# A nanobody against S-adenosylmethionine decarboxylase

The target was S-adenosylmethionine decarboxylase from Flavobacteriaceae, an enzyme of polyamine synthesis. The sequence used may represent a single domain.

Target sequence: MKKNNEKYIALKAEMFHFDTWLSTTNTDQLKHELETLLIDSGFNIVNFIEHNFPIKGYTAVWLLAESHLAIHTFPDQEKTYLQISSCNENKLAVLKQKIKIT

Starting nanobody: QVQLQESGGGLVQPGGSLRLSCAASGSIYYIFNMGWYRQAPGKQREQVATIYGNGYTEYADSVKGRFTISRDNAKNTVYLQMNSLKPEDTAVYYCNALVRLKSGSTEKSWGQGTQVTVSS

Computed backbone of the complex, before any changes:
């Protein structure tokens, strides 16, 4: 470990975050548009996990090479929570600029 | 359903080359990634190379500089060019893909495997 090097410390465990609420709960729209958004923002999708909770909502996680994106739908409230973290600040900034799904 | 068909394996001398192909077929909407894993007898399956939808590639350290992964999007086919082959590259090579189907489902699929043997 190179604790005396400021360049190396800047790489150490700094995570950048973005979260927002979306108005759609349509799972096919969410999957399509968020996957397109991730790809267009330069993220590499490693794996994908999803689960439907009957009546209560839908949860999905995209595993990315540098972190993850997760969604949780709340259909009774007509909203979806989106959260993404990444150690790559630039890719996250591009994603924030490109996001159109609301 | 997605089916993956590998080809191009075989027997080659050390220092030789092989090119693997893997064609994906089925009701494919989008391929998030495709690549190869390998498994030698008595060992765990390990990643060899992966290509992502945006063209980004990853390699195991043991094959960097010797193997090149590429993709033909029109054919949903991925290729692994293997140069400077070594006996330790001997394994069954499996194609893998993470795919969004036209139905909306996501599927992680494996090929049947193709044997690569590097021996004098």
């Amino acid at each position: 470990m190179k604790k005396n090097n400021e360049k190396y410390i800047a790489l150490k465990a700094e995570m950048f975050h973005f979260d927002t609420w979306l108005s759609t709960t349509n799972t096919d729209q969410l999957k399509h548009e968020l996957e397109t958004l991730l790809i267009d923002s330069g993220f590499n999708i490693v794996n994908f996990i999803e689960h439907n909770f009957p009546i209560k909502g839908y949860t999905a996680v995209w595993l990315l090479a540098e972190s993850h994106l997760a969604i949780h739908t709340f259909p009774d409230q007509e909203k979806t929570y989106l959260q993404i973290s990444s150690c790559n600040e630039n890719k996250l900034a591009v994603l924030k600029q490109k996001i159109k799904i609301t | 359903q997605v089916q993956l068909q590998e080809s191009g394996g075989g027997l080659v001398q050390p220092g030789g080359s092989l090119r693997l192909s893997c064609a994906a077929s089925g009701s494919i909407y989008y391929i998030f990634n495709m690549g190869w894993y390998r498994q030698a007898p008595g060992k765990q399956r390990e990643q060899v190379a992966t290509i992502y939808g945006n063209g980004y590639t990853e390699y195991a350290d043991s094959v960097k500089g010797r193997f090149t992964i590429s993709r033909d999007n029109a054919k949903n086919t991925v290729y692994l060019q293997m140069n400077s082959l070594k006996p330790e590259d001997t394994a069954v090579y499996y194609c893998n893909a993470l795919v969004r189907l036209k139905s909306g489902s996501t599927e992680k699929s494996w090929g049947q495997g193709t044997q690569v043997t590097v021996s004098s």

Residues are numbered sequentially along each chain, not by an antibody scheme. All structures and outcomes here were computed, and none was measured.

The site comprised a helical face bearing K31, H32, E35, T36 and I39, a loop from G42 to I45, and a strand continuing through V46, N47 and F48. The binder's CDR1 lay against the helix and I45, its CDR2 met the loop, and its CDR3 reached both strand and helix. Each trial was compared with the reference, the best design up to that point.

## Trial 1. Y to R at position 52

Swapping Y for R at position 52 was predicted to weaken binding. In CDR2, the tyrosine had rested against the target's N44 and I45, whereas the arginine variant could not be placed reliably. A flexible, charged chain was probably a poor substitute for a flat ring on this uncharged stretch of loop. Y52 was kept.

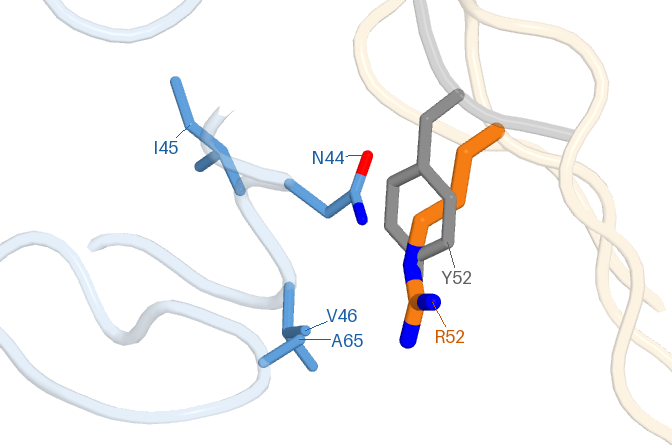
Y to R at position 52 near target N44, I45 and V46, with the old side chain gray, the new one orange and target residues blue. Dashes in these pictures mark polar contacts in a single prediction; the discussion ignores those that don't recur across predictions.

## Trial 2. Y to W at position 56

Changing Y to W at position 56 made no appreciable difference to predicted complex formation. Both CDR2 rings lay against the target's N44, and the binder's N33 gained a hydrogen bond to the target backbone at V46. Either aromatic side chain apparently covered N44 adequately, and the reference stood.

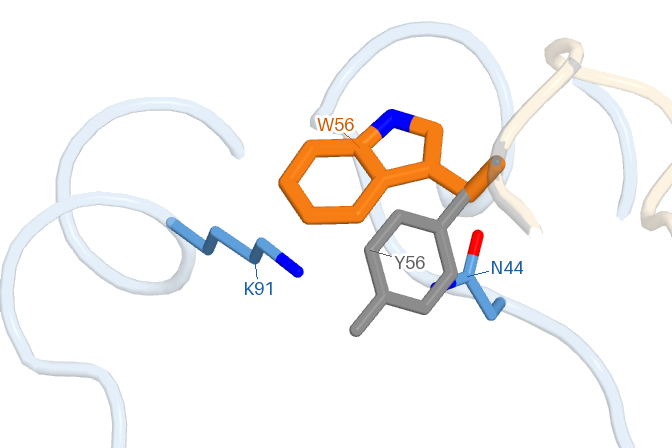
Y to W at position 56 near target N44 and K91, with the old binder superimposed on the new pose.

## Trial 3. R to Q at position 100

Against the reference, R to Q at position 100 was predicted to give a poorer binder. This CDR3 arginine had formed a salt bridge with the target's E35 while lying against the like-charged K31. Neutral glutamine yielded no dependable model of the complex, suggesting that the attraction to E35 outweighed any repulsion from K31. R100 stayed.

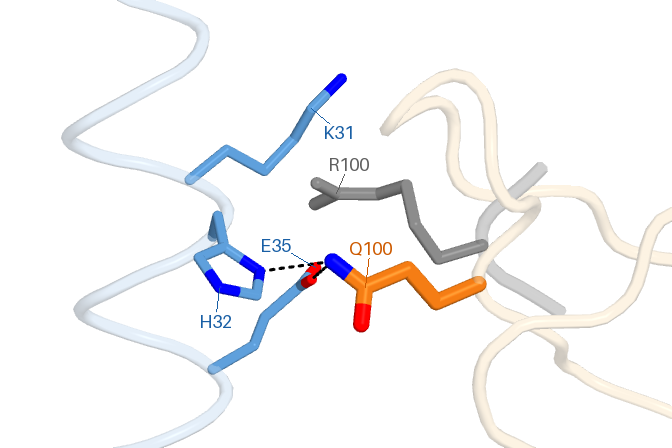
R to Q at position 100, shown with target K31, H32 and E35.

## Trial 4. L to F at position 98

Changing L to F at position 98 increased the predicted affinity. The CDR3 leucine had touched only N47 of the target strand, while phenylalanine also reached V46. Elsewhere, the binder's N54 gained hydrogen bonds to the target backbone at G42 and F43, and R100 met the target's F48, although the binder's G104 lost its backbone bond to K31. The broader ring probably covered the strand better. This variant became the reference.

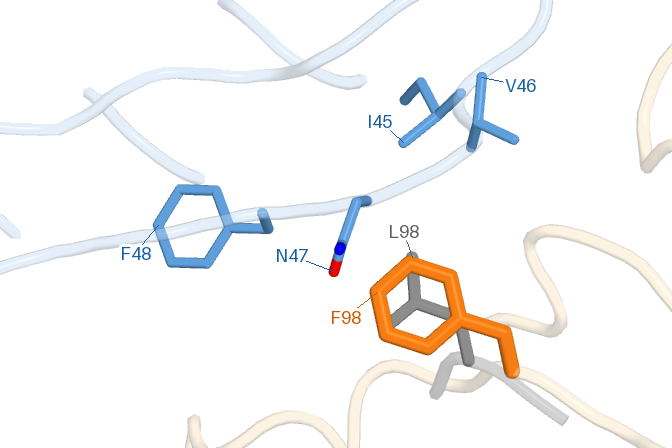
L to F at position 98 beside target I45, V46, N47 and F48.

## Trial 5. Y to E at position 29

The change from Y to E at position 29 was essentially neutral for predicted binding. In the current reference this CDR1 tyrosine was hydrogen-bonded to the target's H32, and glutamate preserved the interaction, as its polar end would allow. The neighbouring Y30 gained contacts with the target's H32 and T36 without evident benefit. The change was not adopted.

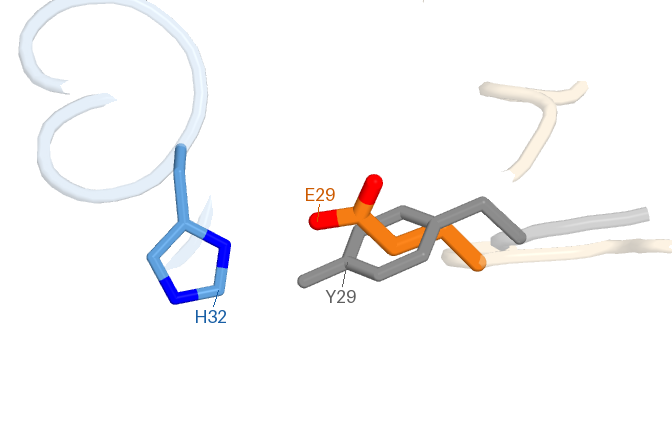
Y to E at position 29, shown with target H32.

## Trial 6. Y to R at position 56

In terms of predicted binding, Y to R at position 56 was a step backward. The tyrosine had covered the target's N44, and with arginine no trustworthy arrangement emerged. Since tryptophan had been tolerated, the position seemed to prefer an aromatic face to a mobile positive charge. Y56 was retained.

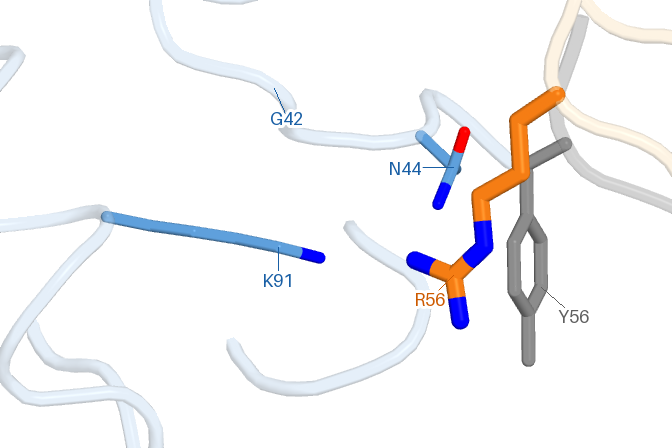
Y to R at position 56 near target G42, N44 and K91.

## Trial 7. F to L at position 32

Replacing F with L at position 32 was predicted to make a much stronger binder. Both CDR1 side chains sat against the target's E35 and I45, so the contact differences lay elsewhere. The binder's Y30 left I39 to lie against and hydrogen-bond with E35, and R100 gained contact with K31. Hydrogen bonds from the binder's Y29 to H32 and from its K108 to N47 disappeared.

The smaller leucine may have fitted more easily between helix and loop, though the contacts alone did not explain so large a gain. The variant became the reference.

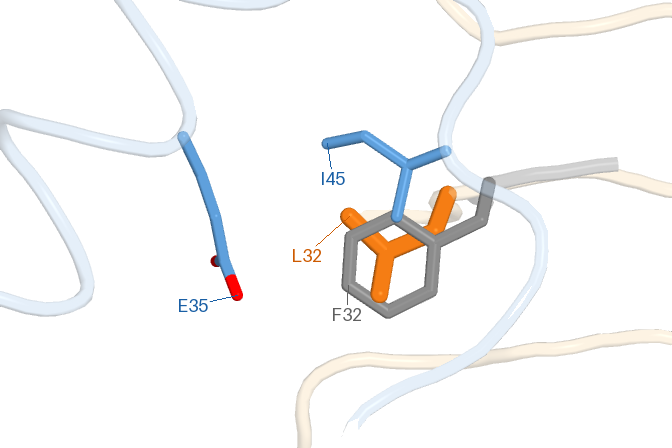
F to L at position 32 beside target E35 and I45.

## Trial 8. F to P at position 98

For F to P at position 98, the predicted consequence was a large loss in complex formation. By now the phenylalanine spanned the target's V46, N47 and F48, and the proline variant had no reliable placement. Proline offers far less surface and constrains the backbone, either of which could have disrupted CDR3's fit. F98 remained.

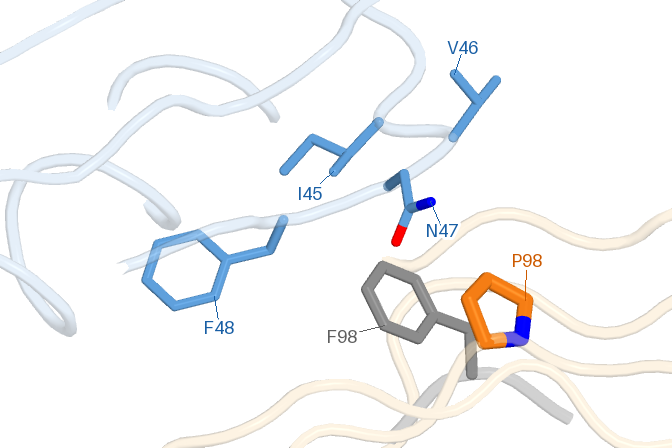
F to P at position 98 beside target I45, V46, N47 and F48.

## Trial 9. Y to R at position 56 and R to H at position 100

Together, Y to R at position 56 and R to H at position 100 were predicted to give a far poorer binder than the reference. They removed the ring covering the target's N44 and the arginine that paired with E35 and touched K31 and F48. No convincing complex resulted. Histidine, short and mostly neutral, was unlikely to replace the salt bridge, but R56 had already been unfavorable alone, so the loss could not be apportioned. Neither change was kept.

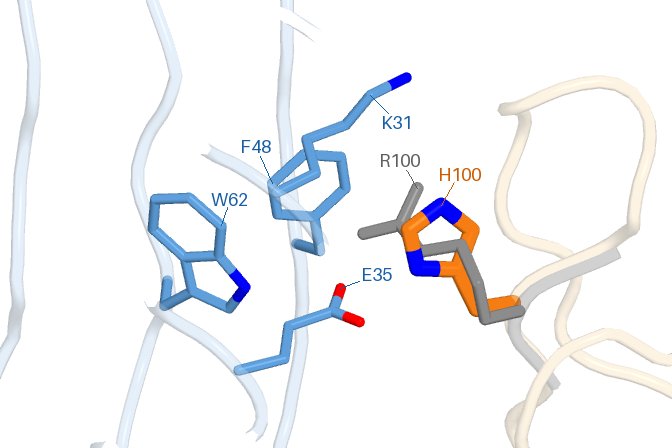
R to H at position 100, shown with target K31, E35, F48 and W62.

## Trial 10. N to T at position 54 and F to I at position 98

Combining N to T at position 54 with F to I at position 98 sharply decreased the predicted affinity. In CDR2, threonine kept asparagine's contact with the target's I39 and its hydrogen bond to N44, but lost the bonds to the G42 and F43 backbone. Isoleucine touched only N47, giving up V46 and F48, and the binder's R100 also left F48. New contacts from the binder's N33 and Y52 to V46 did not compensate. Either change could have been responsible, and both were discarded.

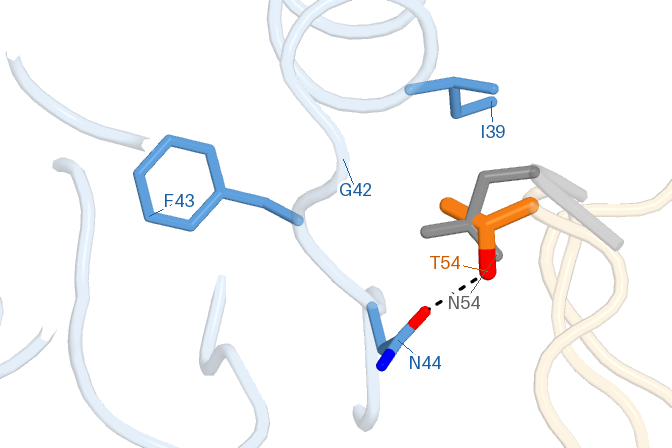
N to T at position 54 beside target I39, G42, F43 and N44.

## Trial 11. L to K at position 32

The change from L to K at position 32 badly hurt predicted binding. Leucine had nestled against the target's E35 and I45, while the lysine variant could not be positioned with confidence. Although E35 offered an opposite charge, the spot beside I45 apparently suited a compact nonpolar group better. L32 was kept.

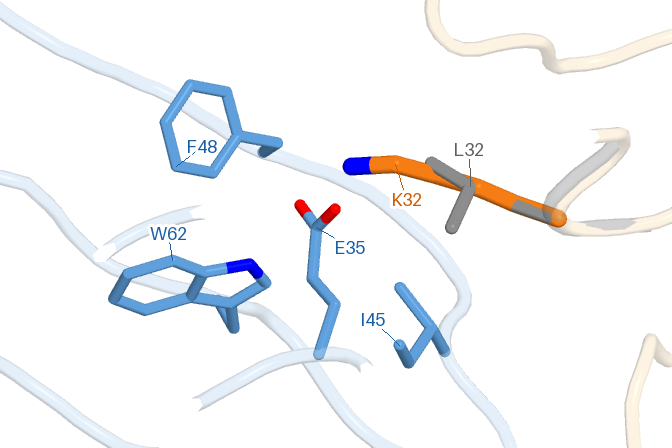
L to K at position 32 near target E35, I45, F48 and W62, with the variant superimposed on the earlier pose.

## Trial 12. T to V at position 106

For predicted binding, T to V at position 106 was a setback. Both CDR3 residues lay against the target's F48, so the contacts did not explain the decline. Valine has threonine's shape with a methyl in place of the hydroxyl, which hinted that the polar group mattered, perhaps to the loop or its solvation. T106 stayed.

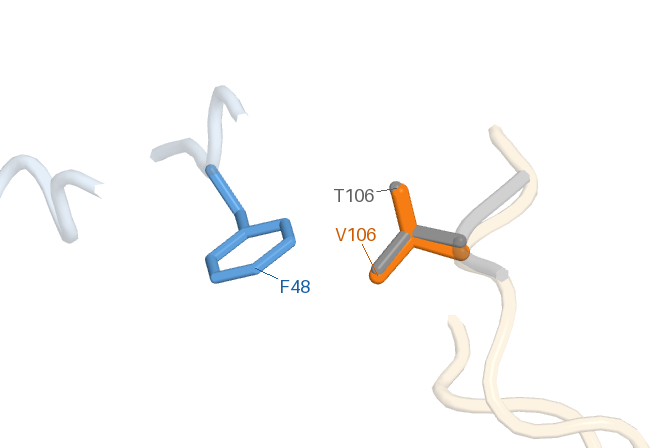
T to V at position 106 beside target F48.

## Trial 13. Y to H at position 52 and T to M at position 106

Swapping Y for H at position 52 and T for M at position 106 was predicted to leave a much weaker binder. Histidine touched and hydrogen-bonded to the target's N44 but lost I45, while methionine stayed against F48. The binder's N54 exchanged its bonds to G42, F43 and N44 for one to the I39 backbone. The binder's E58 also bonded to N44, and its Y30 met H32. A disturbed grip on the target loop was a plausible cause, though neither change was isolated. The reference stood.

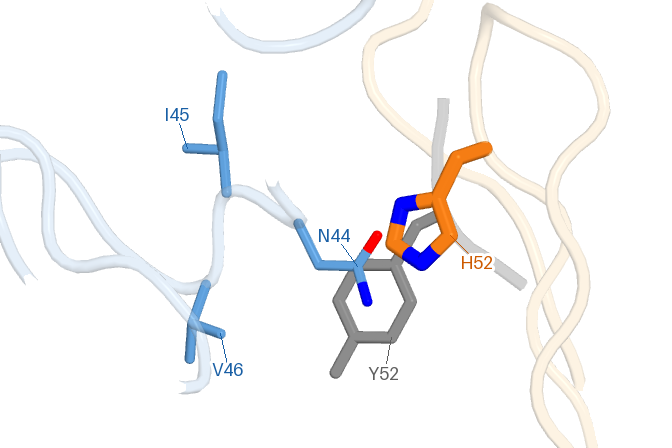
Y to H at position 52 beside target N44, I45 and V46.

## Trial 14. Y to R at position 30 and K to R at position 108

Pairing Y to R at position 30 with K to R at position 108 brought a predicted gain in complex formation. Where the CDR1 tyrosine had touched and hydrogen-bonded to the target's E35, arginine formed a salt bridge and also bonded to T36 and the H32 backbone. In CDR3, lysine had only grazed the target's V46 and N47, whereas R108 hydrogen-bonded to the V46 backbone. The binder's N33 and Y52 also gained contacts with V46.

Arginine's reach and multiple hydrogen-bond donors plausibly suited both places, but neither change could be credited alone. Both entered the new reference.

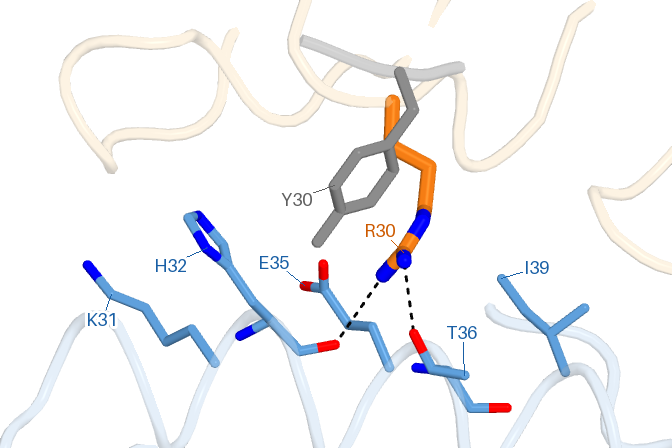
Y to R at position 30 beside target K31, H32, E35, T36 and I39.

## Trial 15. Y to F at position 29

Against this reference, Y to F at position 29 was predicted to give a far poorer binder. Tyrosine had rested on the target's H32, and removing its hydroxyl left no credible model of the complex. The earlier tolerance of glutamate suggested a preference for a polar end. However, Y29 was not hydrogen-bonded to H32 in this reference, so the contacts did not account for the loss. Y29 was retained.

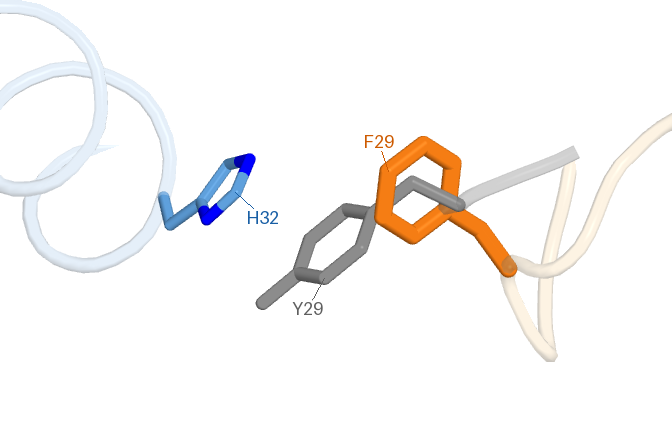
Y to F at position 29 near target H32, with the variant superimposed on the earlier pose.

## Trial 16. Y to V at position 52

Changing Y to V at position 52 decreased the predicted affinity. Tyrosine had spanned the target's N44, I45 and V46, but valine reached only N44. The binder's R30 lost its salt bridge to E35, and N33 traded its bond to the V46 backbone for one to N44. The binder's Y29 and R30 gained hydrogen bonds to H32, without offsetting the decline. As with the earlier replacements, a broad aromatic surface appeared to be missing. Y52 stayed.

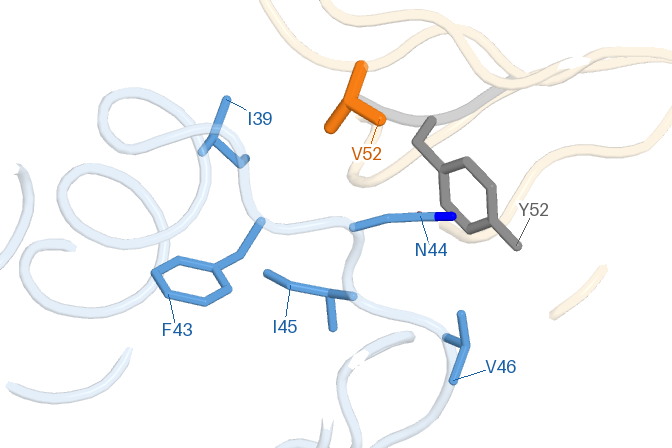
Y to V at position 52 near target I39, F43, N44, I45 and V46.

## Trial 17. R to F at position 100

The change from R to F at position 100 greatly hurt predicted binding. Phenylalanine lay against the target's H32 and E35, giving up the salt bridge and the contacts with K31 and F48. The binder's R30 gained contact with I39 but lost its bonds to T36 and the H32 backbone. Like glutamine and histidine, phenylalanine lacked the long, positively charged chain that apparently suited E35. R100 was kept.

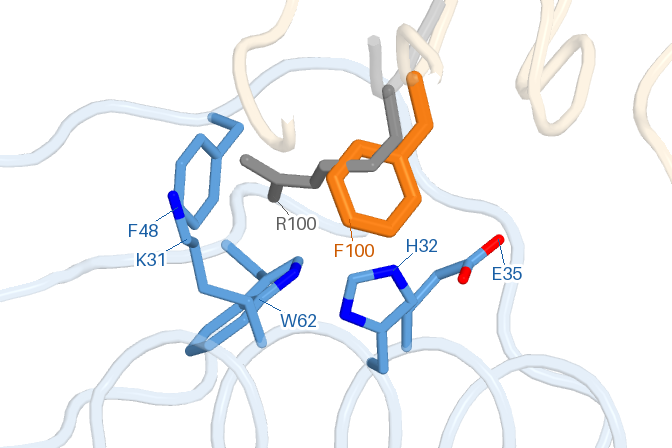
R to F at position 100 near target K31, H32, E35, F48 and W62.

## The resulting design

The best design overall came from trial 14. It carried Y to R at position 30, F to L at 32, L to F at 98 and K to R at 108. Its interface was modelled with confidence, and it was predicted to bind far better than the starting nanobody.

Final nanobody: QVQLQESGGGLVQPGGSLRLSCAASGSIYRILNMGWYRQAPGKQREQVATIYGNGYTEYADSVKGRFTISRDNAKNTVYLQMNSLKPEDTAVYYCNAFVRLKSGSTERSWGQGTQVTVSS

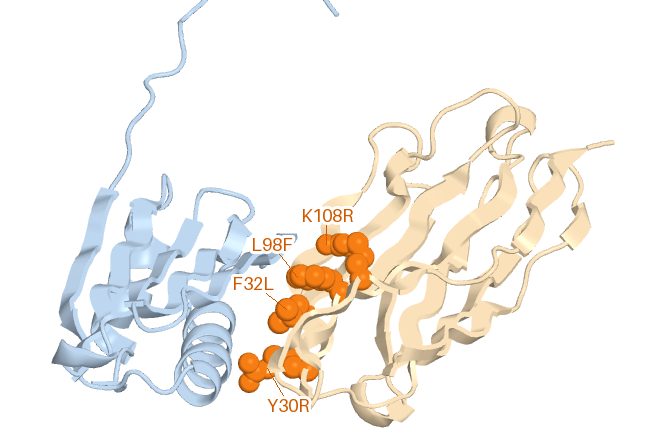
The whole final complex, with the target pale blue, the binder pale orange and side chains that differ from the start as orange spheres.

## What the predictions favored

On the target helix, the predictions favored positive charge around E35, supplied by the binder's R100 and R30. The benefit of R30 was seen only together with R108. Binder position 32, between E35 and I45, was best served by compact, nonpolar leucine, and position 29 seemed to need a polar end toward H32.

Along the target's loop and strand, the predictions favored aromatic cover: tyrosine at binder position 52, tyrosine or tryptophan at 56, and phenylalanine at 98. Hydrogen bonds from the binder's N33, N54 and R108 to the target backbone accompanied this packing, and threonine was preferred at 106, against F48.

The changes to avoid, by these predictions, were positive charge at binder positions 32, 52 or 56, a small side chain at 52, proline at 98, neutral replacements for R100, and nonpolar replacements for Y29 or T106.